# Mutational analysis of a minibinder against an Fe/B12 periplasmic-binding domain-containing protein

The target is an Fe/B12 periplasmic-binding domain-containing protein.

Target sequence: MGYGLPALGQGRSGQRTSKGIPDAPPQNDAYGTMAASGGDRVRGDARRRALAGCGSDSDASDKAAGTGSTAAAGAFPVTVEHAFGSTTVDKAPERVVTVGYTDDQTVLAFGVKPVGMTDQYPNPTGQSPDINTQWPWVKDKWGDTKPEVIMKNGDAGPNYEKIAALRPDLIIAVYSEIDRAGYDKLSRIAPTVGRTKAEKELFSAPWQDNALHIAKALGRAEDGAKMVEDIEGKLETAKKDHPEFAGQSAVALSWYENSVAPFTSTDVRGRLLSGIGFTYQTKIDDIAGGSFYTKLSPSASTSSTSTTSSSSTTRRTPRR

Starting minibinder: MPVFVISYRDSGDSDDRNPIRLTEEEERQLEDLLDELFGDDPGSRVRVIEVDRNGNVKTLEYTI

Predicted starting complex, target first:
Amino acid sequence: MGYGLPALGQGRSGQRTSKGIPDAPPQNDAYGTMAASGGDRVRGDARRRALAGCGSDSDASDKAAGTGSTAAAGAFPVTVEHAFGSTTVDKAPERVVTVGYTDDQTVLAFGVKPVGMTDQYPNPTGQSPDINTQWPWVKDKWGDTKPEVIMKNGDAGPNYEKIAALRPDLIIAVYSEIDRAGYDKLSRIAPTVGRTKAEKELFSAPWQDNALHIAKALGRAEDGAKMVEDIEGKLETAKKDHPEFAGQSAVALSWYENSVAPFTSTDVRGRLLSGIGFTYQTKIDDIAGGSFYTKLSPSASTSSTSTTSSSSTTRRTPRR
Amino acid sequence: MPVFVISYRDSGDSDDRNPIRLTEEEERQLEDLLDELFGDDPGSRVRVIEVDRNGNVKTLEYTI
Repeated sequence: MGYGLPALGQGRSGQRTSKGIPDAPPQNDAYGTMAASGGDRVRGDARRRALAGCGSDSDASDKAAGTGSTAAAGAFPVTVEHAFGSTTVDKAPERVVTVGYTDDQTVLAFGVKPVGMTDQYPNPTGQSPDINTQWPWVKDKWGDTKPEVIMKNGDAGPNYEKIAALRPDLIIAVYSEIDRAGYDKLSRIAPTVGRTKAEKELFSAPWQDNALHIAKALGRAEDGAKMVEDIEGKLETAKKDHPEFAGQSAVALSWYENSVAPFTSTDVRGRLLSGIGFTYQTKIDDIAGGSFYTKLSPSASTSSTSTTSSSSTTRRTPRR
Repeated sequence: MPVFVISYRDSGDSDDRNPIRLTEEEERQLEDLLDELFGDDPGSRVRVIEVDRNGNVKTLEYTI
């Protein structure tokens, strides 16, 4: 009997969340490019920091000191509070699995290559398989390494058997929709860090909070603070260099189930556009009702912002 | 007032002769969305930045 697949019980939840998840990485040059091209220095320890500060020419010379990056001395044990409780990481993790979308890029920015990751852009209908290791801002950091795909966007949840087979010593599920049951399953495999406690709506935490949260779990809190400061500096520079953005409205959207799906102002894409000076459209926040996106078809008098019979009410906003 | 739209797409199978573009239904939905969100400012120019799963970027110009 093939009913074992239904016994997993998770196929349906992935379906309902398929476009609640960012369809693109928070690719930002500030975040991903920095990780891919120059982030090696942020993974140093106190000793390397003193050396890097002294007049050596280059940043290229720092690569020798950063052969595989290490957490700061004395950083462990570290206890991380998160939405599902408290997780203690006893020592520098060596085998990290990243469940959250883009958590892989954040962990990679701190010099740790995940052994397993979520494939945010699976190609279910496509001509070529994609894996998020090929983005220009990360591919050099990955090199020839090929992590296992432990979840594809749209799956009901992580492949727990595959994760267990990887023998992780830390699981990161920060930019993630896992629930208590998923957290409990992951925690039986390895110490697991869930999303921040302050995150009230899924996927709504500031990217700074998520970066610092992951950095803490890796024993790299100081490197995390420096990364956030550097990225915020670049965003502020972009804002100052482009005063014309302040006169422009912005919205970010994706396409989901044949419908346009704009993101809210608290989604990472909305936060980044505001951060560089655009005025982000906030009418979507009211329509989304606490979600980080909505499906919207207002002028057609049919709505797909929710499923099922509650959508029998046609919504239309006529122009005056 | 100019409107800036970033649009993300899960397809990467455009080619050089037919780059990323909206279908007729997608154009209609985008127009309806822009009308809902920005309709108090008719005639606004819209720059749509389409990003596909492979990181390819296309800019579309549009008027509400």

All structures and binding outcomes described here are computational estimates, and none has been measured.

## Round 1: P2H, D35Q and G39Y

With P2H, D35Q and G39Y, the design is expected to be a weaker binder than the starting baseline. In the binder's first strand, Pro2 rests against target Gln248 and forms a backbone hydrogen bond with Ser249, whereas His2 only grazes Ser249. Binder Gln35 and Tyr39 add almost no contact, so looser strand pairing may explain the loss.

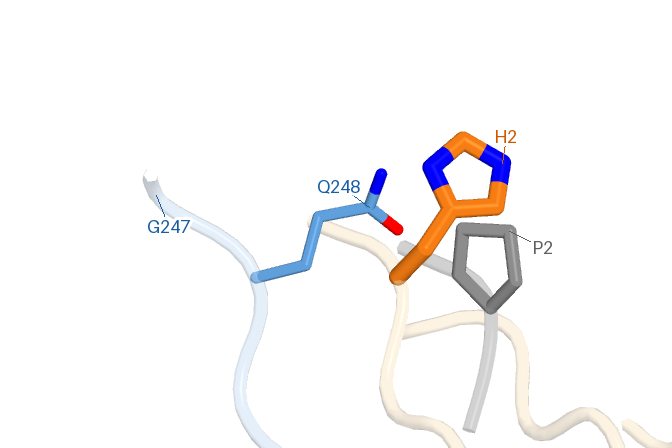
P2H near target Gly247 and Gln248, with the old side chain gray, the new one orange and target residues blue. Dashes in these pictures mark polar contacts in a single prediction; a bond that most other predictions lack is treated as absent in the text.

## Round 2: L33M, E36L and R53E

L33M, E36L and R53E leave predicted binding about unchanged and are not kept. In the binder's helix, Met33 retains leucine's contacts with target Val260, Pro262 and Leu296 and adds Leu253, as suits a flexible nonpolar chain. Binder Leu36 trades a backbone hydrogen bond to target Lys283 for contact with Leu296, while loop position 53 leaves target Tyr121.

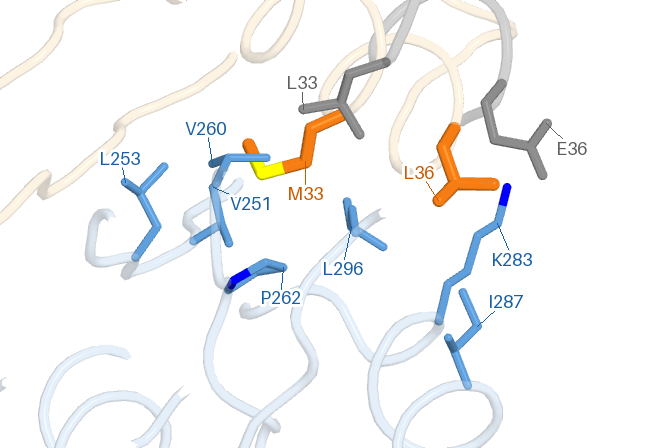
L33M and E36L among target Val251, Leu253, Val260, Pro262, Lys283, Ile287 and Leu296.

## Round 3: M1S, Y8F and L34Q

M1S, Y8F and L34Q are expected to give a weaker binder. Without the tyrosine hydroxyl, binder Phe8 still pairs with target Leu253 and touches Arg269, and its packing against Ser254 becomes a backbone hydrogen bond. Binder Ser1 and Gln34 make no stable contact. Binder Pro2 loses its bond to target Ser249, which may contribute.

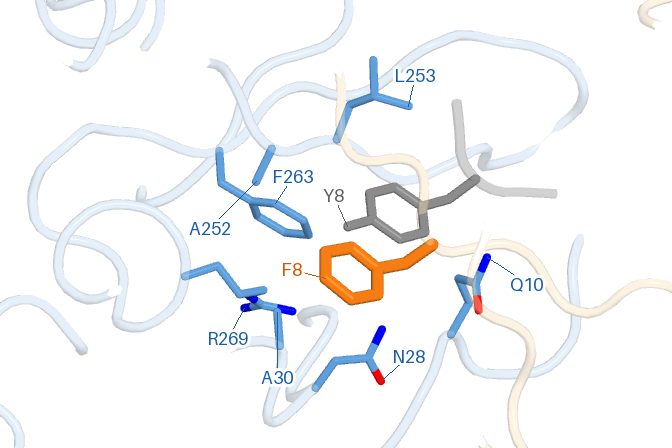
Y8F with target residues including Ala252, Leu253, Phe263 and Arg269.

## Round 4: P2Y and E36Q

The pair P2Y and E36Q is expected to bind about as well as the baseline, which stays. Binder Tyr2 spreads across target Phe245, Gln248, Ala250 and Phe278 and pairs with Ser249 and Val251, while binder Gln36 loses the bond to target Lys283. The binder adopts a different pose, so these contacts are not simple additions to the old interface.

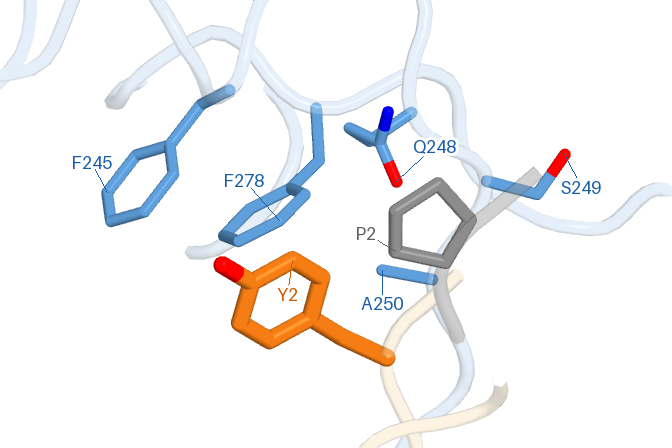
P2Y beside target Phe245, Gln248, Ser249, Ala250 and Phe278, with the old binder superimposed on the new pose.

## Round 5: Y8M, L37I and N54M

Y8M, L37I and N54M bring no clear change in predicted binding and are set aside. Binder Met8 extends backbone pairing to target Trp255 and touches Phe263 and Arg269, suggesting that a ring is dispensable here. Helix residue Ile37 keeps target Gln281 and Ile284 but loses Lys283 and the hydrogen bond to Gln281. Binder Met54 merely brushes target Ile131.

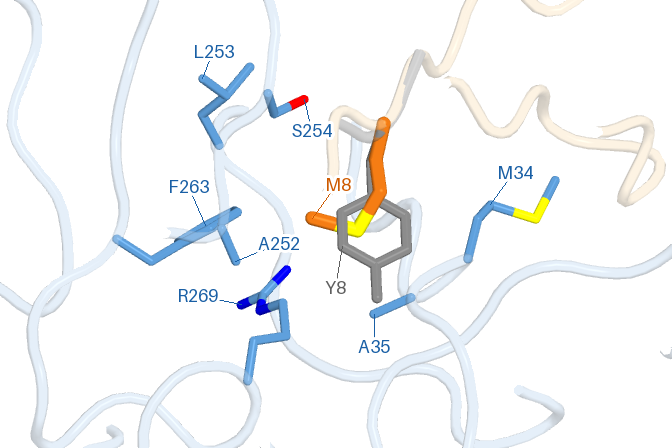
Y8M near target Leu253, Ser254, Phe263 and Arg269, with the old binder superimposed on the new pose.

## Round 6: L33Q, L34Y and L37F

A much weaker binder is expected from L33Q, L34Y and L37F. The variant cannot be placed reliably, so its contacts are unknown. Binder Leu33 and Leu37 had covered a largely nonpolar target surface including Val260, Pro262 and Ile284. A polar amide and a rigid ring may fit it poorly, and replacing Leu34 could disturb the binder's fold.

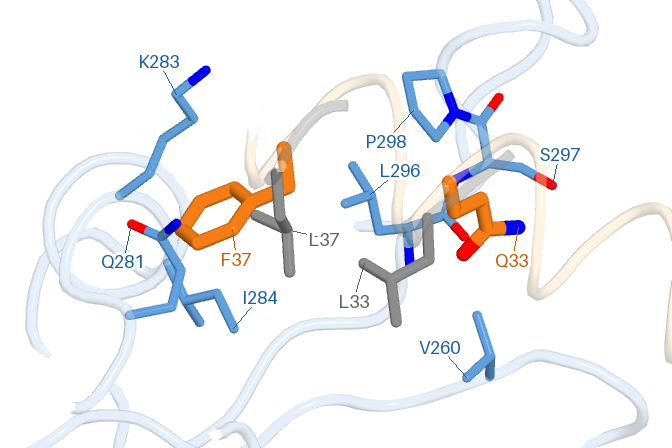
L33Q and L37F superimposed on the earlier pose, near target Val260, Gln281, Lys283, Ile284 and Leu296.

## Round 7: R9L, Q29V and D35Q

Combining R9L, Q29V and D35Q is expected to yield a weaker binder. Binder Leu9 preserves arginine's contact with target Trp255, and Gln35 stays clear of the target. In the helix, Gln29 had hydrogen-bonded to the backbone of target Asn258 and Val260. Valine touches Val260 and Pro298, but its side chain cannot form those bonds, a plausible cost.

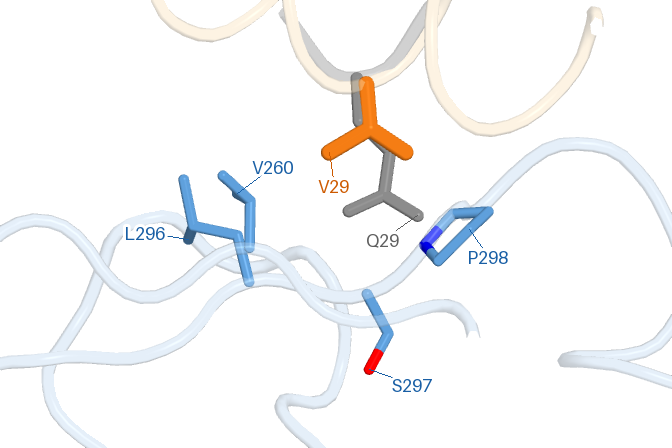
Q29V beside target Val260, Leu296, Ser297 and Pro298, with the old binder superimposed on the new pose.

## Round 8: R9V, Q29E and L37I

The variant carrying R9V, Q29E and L37I is also expected to be a weaker binder, and its position on the target is uncertain. Glutamate resembles binder Gln29 in shape but cannot donate hydrogen bonds to backbone carbonyls. Since Ile37 was tolerated in round 5, suspicion falls more on Glu29 or Val9.

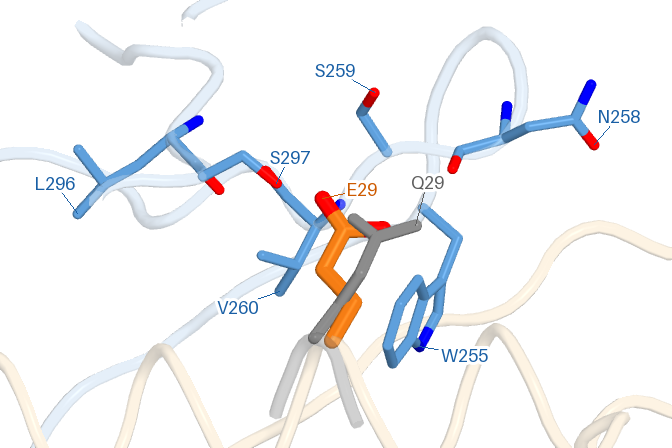
Q29E superimposed on the earlier pose, near target Trp255, Asn258, Ser259 and Val260.

## Round 9: I6V, D13E and E36R

I6V, D13E and E36R are expected to make a stronger binder, which becomes the baseline. The smaller binder Val6 retains pairing with target Val251 and Leu253 and contact with Leu273, and adds Ala252, perhaps because the strand sits more snugly. Binder Glu13 makes no stable contact and Arg36 only slight ones, while the backbone bond to target Lys283 passes to binder Leu37. No single mutation can be credited.

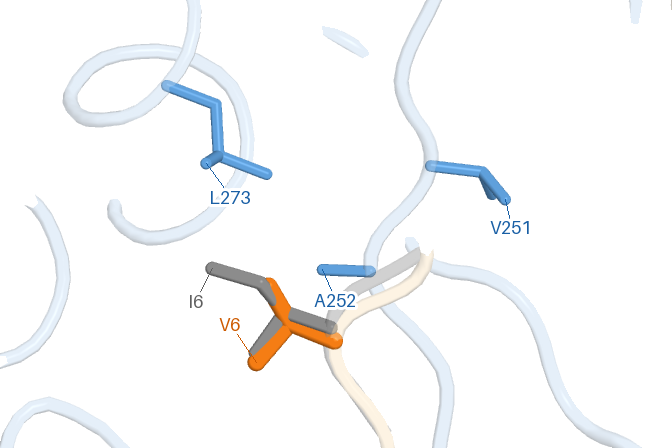
I6V against target Val251, Ala252 and Leu273, with the old binder superimposed on the new pose.

## Round 10: V5T and S14D

With V5T and S14D, the design is expected to be a much weaker binder than the new baseline. Binder Val5 lies against target Val251 and Leu253, contacts that Thr5 loses. Threonine has valine's shape with a hydroxyl replacing a methyl, so polarity probably suits this hydrophobic spot badly. Loop residue Asp14 makes no lasting contact, although its effect cannot be separated.

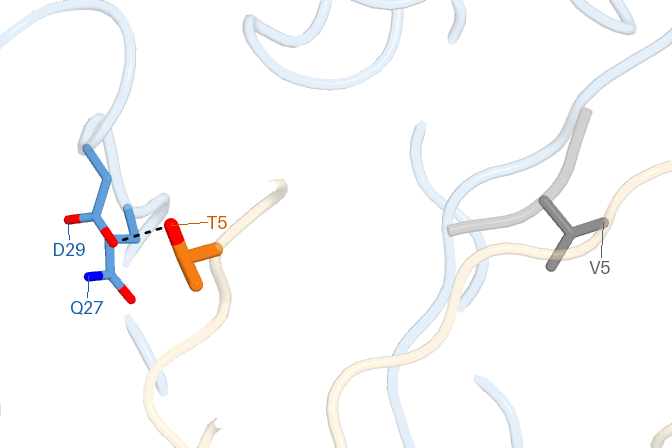
V5T with target Gln27 and Asp29, the old binder superimposed on the new pose.

## Round 11: E25L, R36H and R47Q

E25L, R36H and R47Q are expected to produce a far weaker binder. Binder His36 gains a backbone hydrogen bond to target Lys283 and firmer contact with Ile287, while binder Leu25 and Gln47 contribute little or no contact. These changes do not explain the decline.

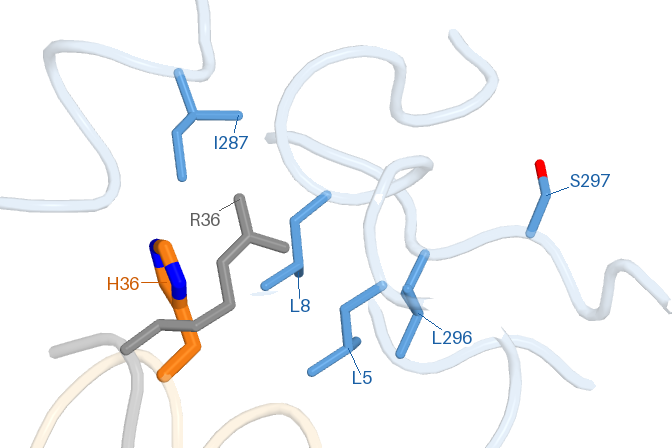
R36H near target Leu5, Leu8, Ile287, Leu296 and Ser297.

## Round 12: V3L and E25R

V3L with E25R is likewise expected to be a much weaker binder. Binder Leu3 meets target Ser249 more fully than valine does, and Arg25 stays off the target, so contacts again offer no explanation. This round and the previous one both remove binder Glu25, hinting at an indirect role for it.

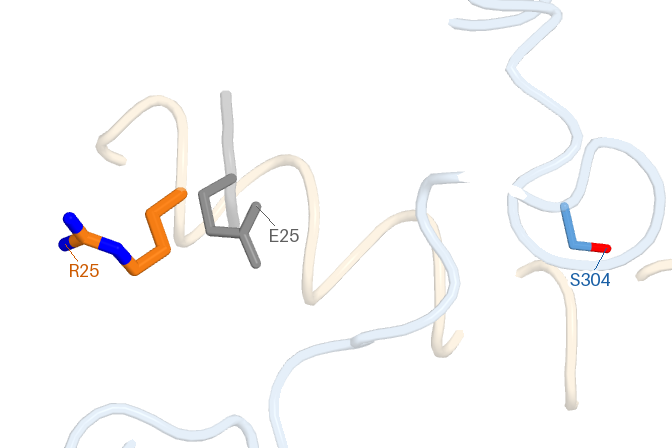
E25R with target Ser304.

## Round 13: R36E, L37D and V51A

R36E, L37D and V51A are expected to leave a far weaker binder, with no dependable placement. Glu36 restores the starting residue, and Ala51 shortens a side chain that touched target Met34. The likeliest cause is binder Asp37, which puts a charge where leucine met target Val251, Gln281 and Ile284.

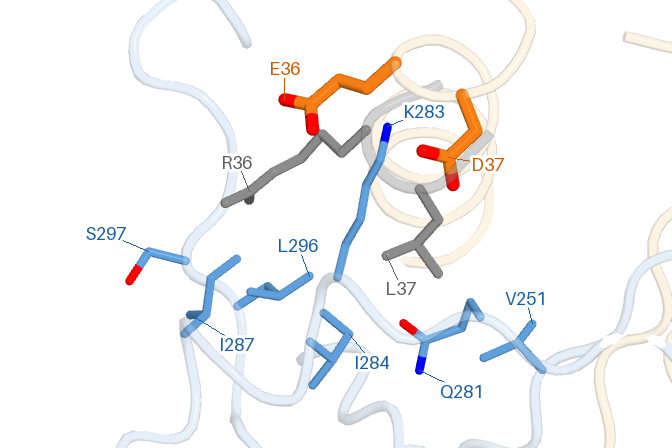
L37D and R36E superimposed on the earlier pose, near target Val251, Gln281, Lys283, Ile284 and Ile287.

## Round 14: E13Y, Q29Y and R45Q

From E13Y, Q29Y and R45Q, a much weaker binder is expected. Binder Tyr29 adds contact with target Asn258 and Pro298 and keeps the hydrogen bond to Asn258, but loses that to Val260. Binder positions 13 and 45 remain outside the interface. Together with rounds 7 and 8, this suggests that glutamine's bonding pattern matters more than bulk.

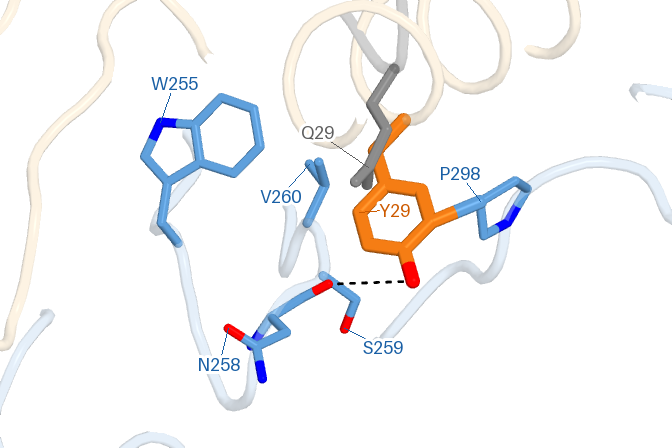
Q29Y beside target Trp255, Asn258, Ser259, Val260 and Pro298.

## Round 15: D10G, L22F and L33Y

The design with D10G, L22F and L33Y is expected to be a far weaker binder. Binder Phe22 settles against target Trp255, which Gly10 skims. Binder Tyr33 reaches beyond target Pro262 to Val251, Leu253, Val260 and Leu296, yet binder Phe4, Gln29 and Phe38 lose contacts. The ring may displace its neighbors, or glycine may loosen the loop.

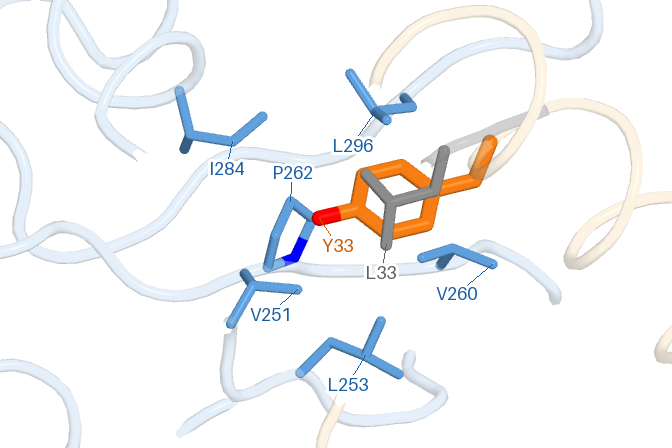
L33Y among target Val251, Leu253, Val260, Pro262, Ile284 and Leu296.

## Round 16: P2D, F4L and D15P

P2D, F4L and D15P are expected to give a stronger binder and are carried forward. Binder Asp2 restores the contact with target Gln248 and backbone bond to Ser249 that had faded at Pro2. Binder Leu4 keeps its strand pairing and target Phe278 but relinquishes Leu273. A better-seated strand may be responsible, though Pro15, away from the target, could also stiffen its loop.

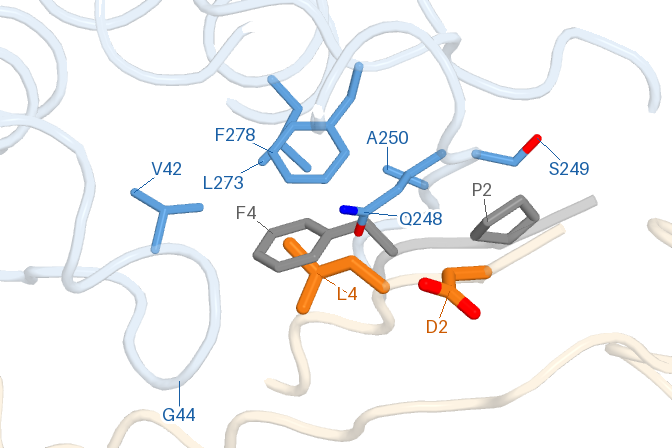
F4L and P2D near target Gln248, Ser249, Ala250, Leu273 and Phe278.

## Round 17: D35E and F38Y

With D35E and F38Y, a stronger binder is expected, and both mutations are kept. Helix residue Tyr38 preserves phenylalanine's contacts with target Ser249 and Gln281 and adds a hydrogen bond to Ser249, plausibly through its hydroxyl. Binder Glu35 has no stable contact. Binder Tyr8 also gains backbone pairing with target Trp255, so the benefit may be distributed.

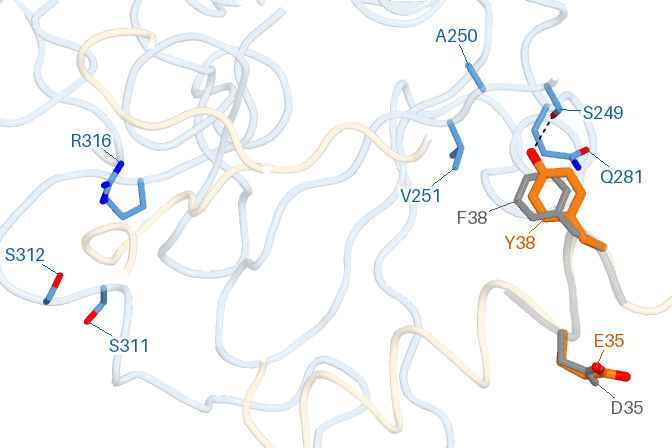
F38Y and D35E with target Ser249, Val251, Gln281 and Arg316.

## The resulting design

The best design, from round 17, carries P2D, F4L, I6V, D13E, D15P, D35E, E36R and F38Y. It is expected to be a much stronger binder than the starting design, and its interface is modelled with confidence.

Final sequence: MDVLVVSYRDSGESPDRNPIRLTEEEERQLEDLLERLYGDDPGSRVRVIEVDRNGNVKTLEYTI

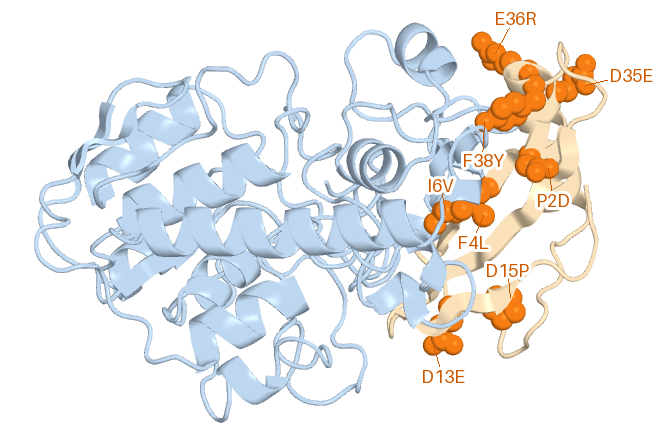
The final complex, with the target pale blue, the binder pale orange and mutated side chains as orange spheres.

## What the target wants from a binder

The predictions favor a binder strand whose positions 2, 4, 6 and 8 pair with the target backbone from Ser249 to Trp255. Modest aliphatic side chains suit binder positions 4 to 6, particularly Val5 against target Val251 and Leu253. Aspartate serves at position 2, and tyrosine at position 8, where methionine appears tolerated. Binder Arg9, Leu22, Glu26 and Leu30 gather around target Trp255.

Along the helix, the favored residues are Gln29 for bonding to the backbone of target Asn258 and Val260, leucine or a similar aliphatic residue at 33 and 37, and Tyr38 facing target Ser249.

The predictions discourage polar or charged residues at binder positions 5, 33 and 37, aromatic rings at 29, 33 and 37, and replacement of Gln29 or Glu25. These preferences are inferences, because every round changes several residues, and added contacts alone are a poor guide to predicted binding.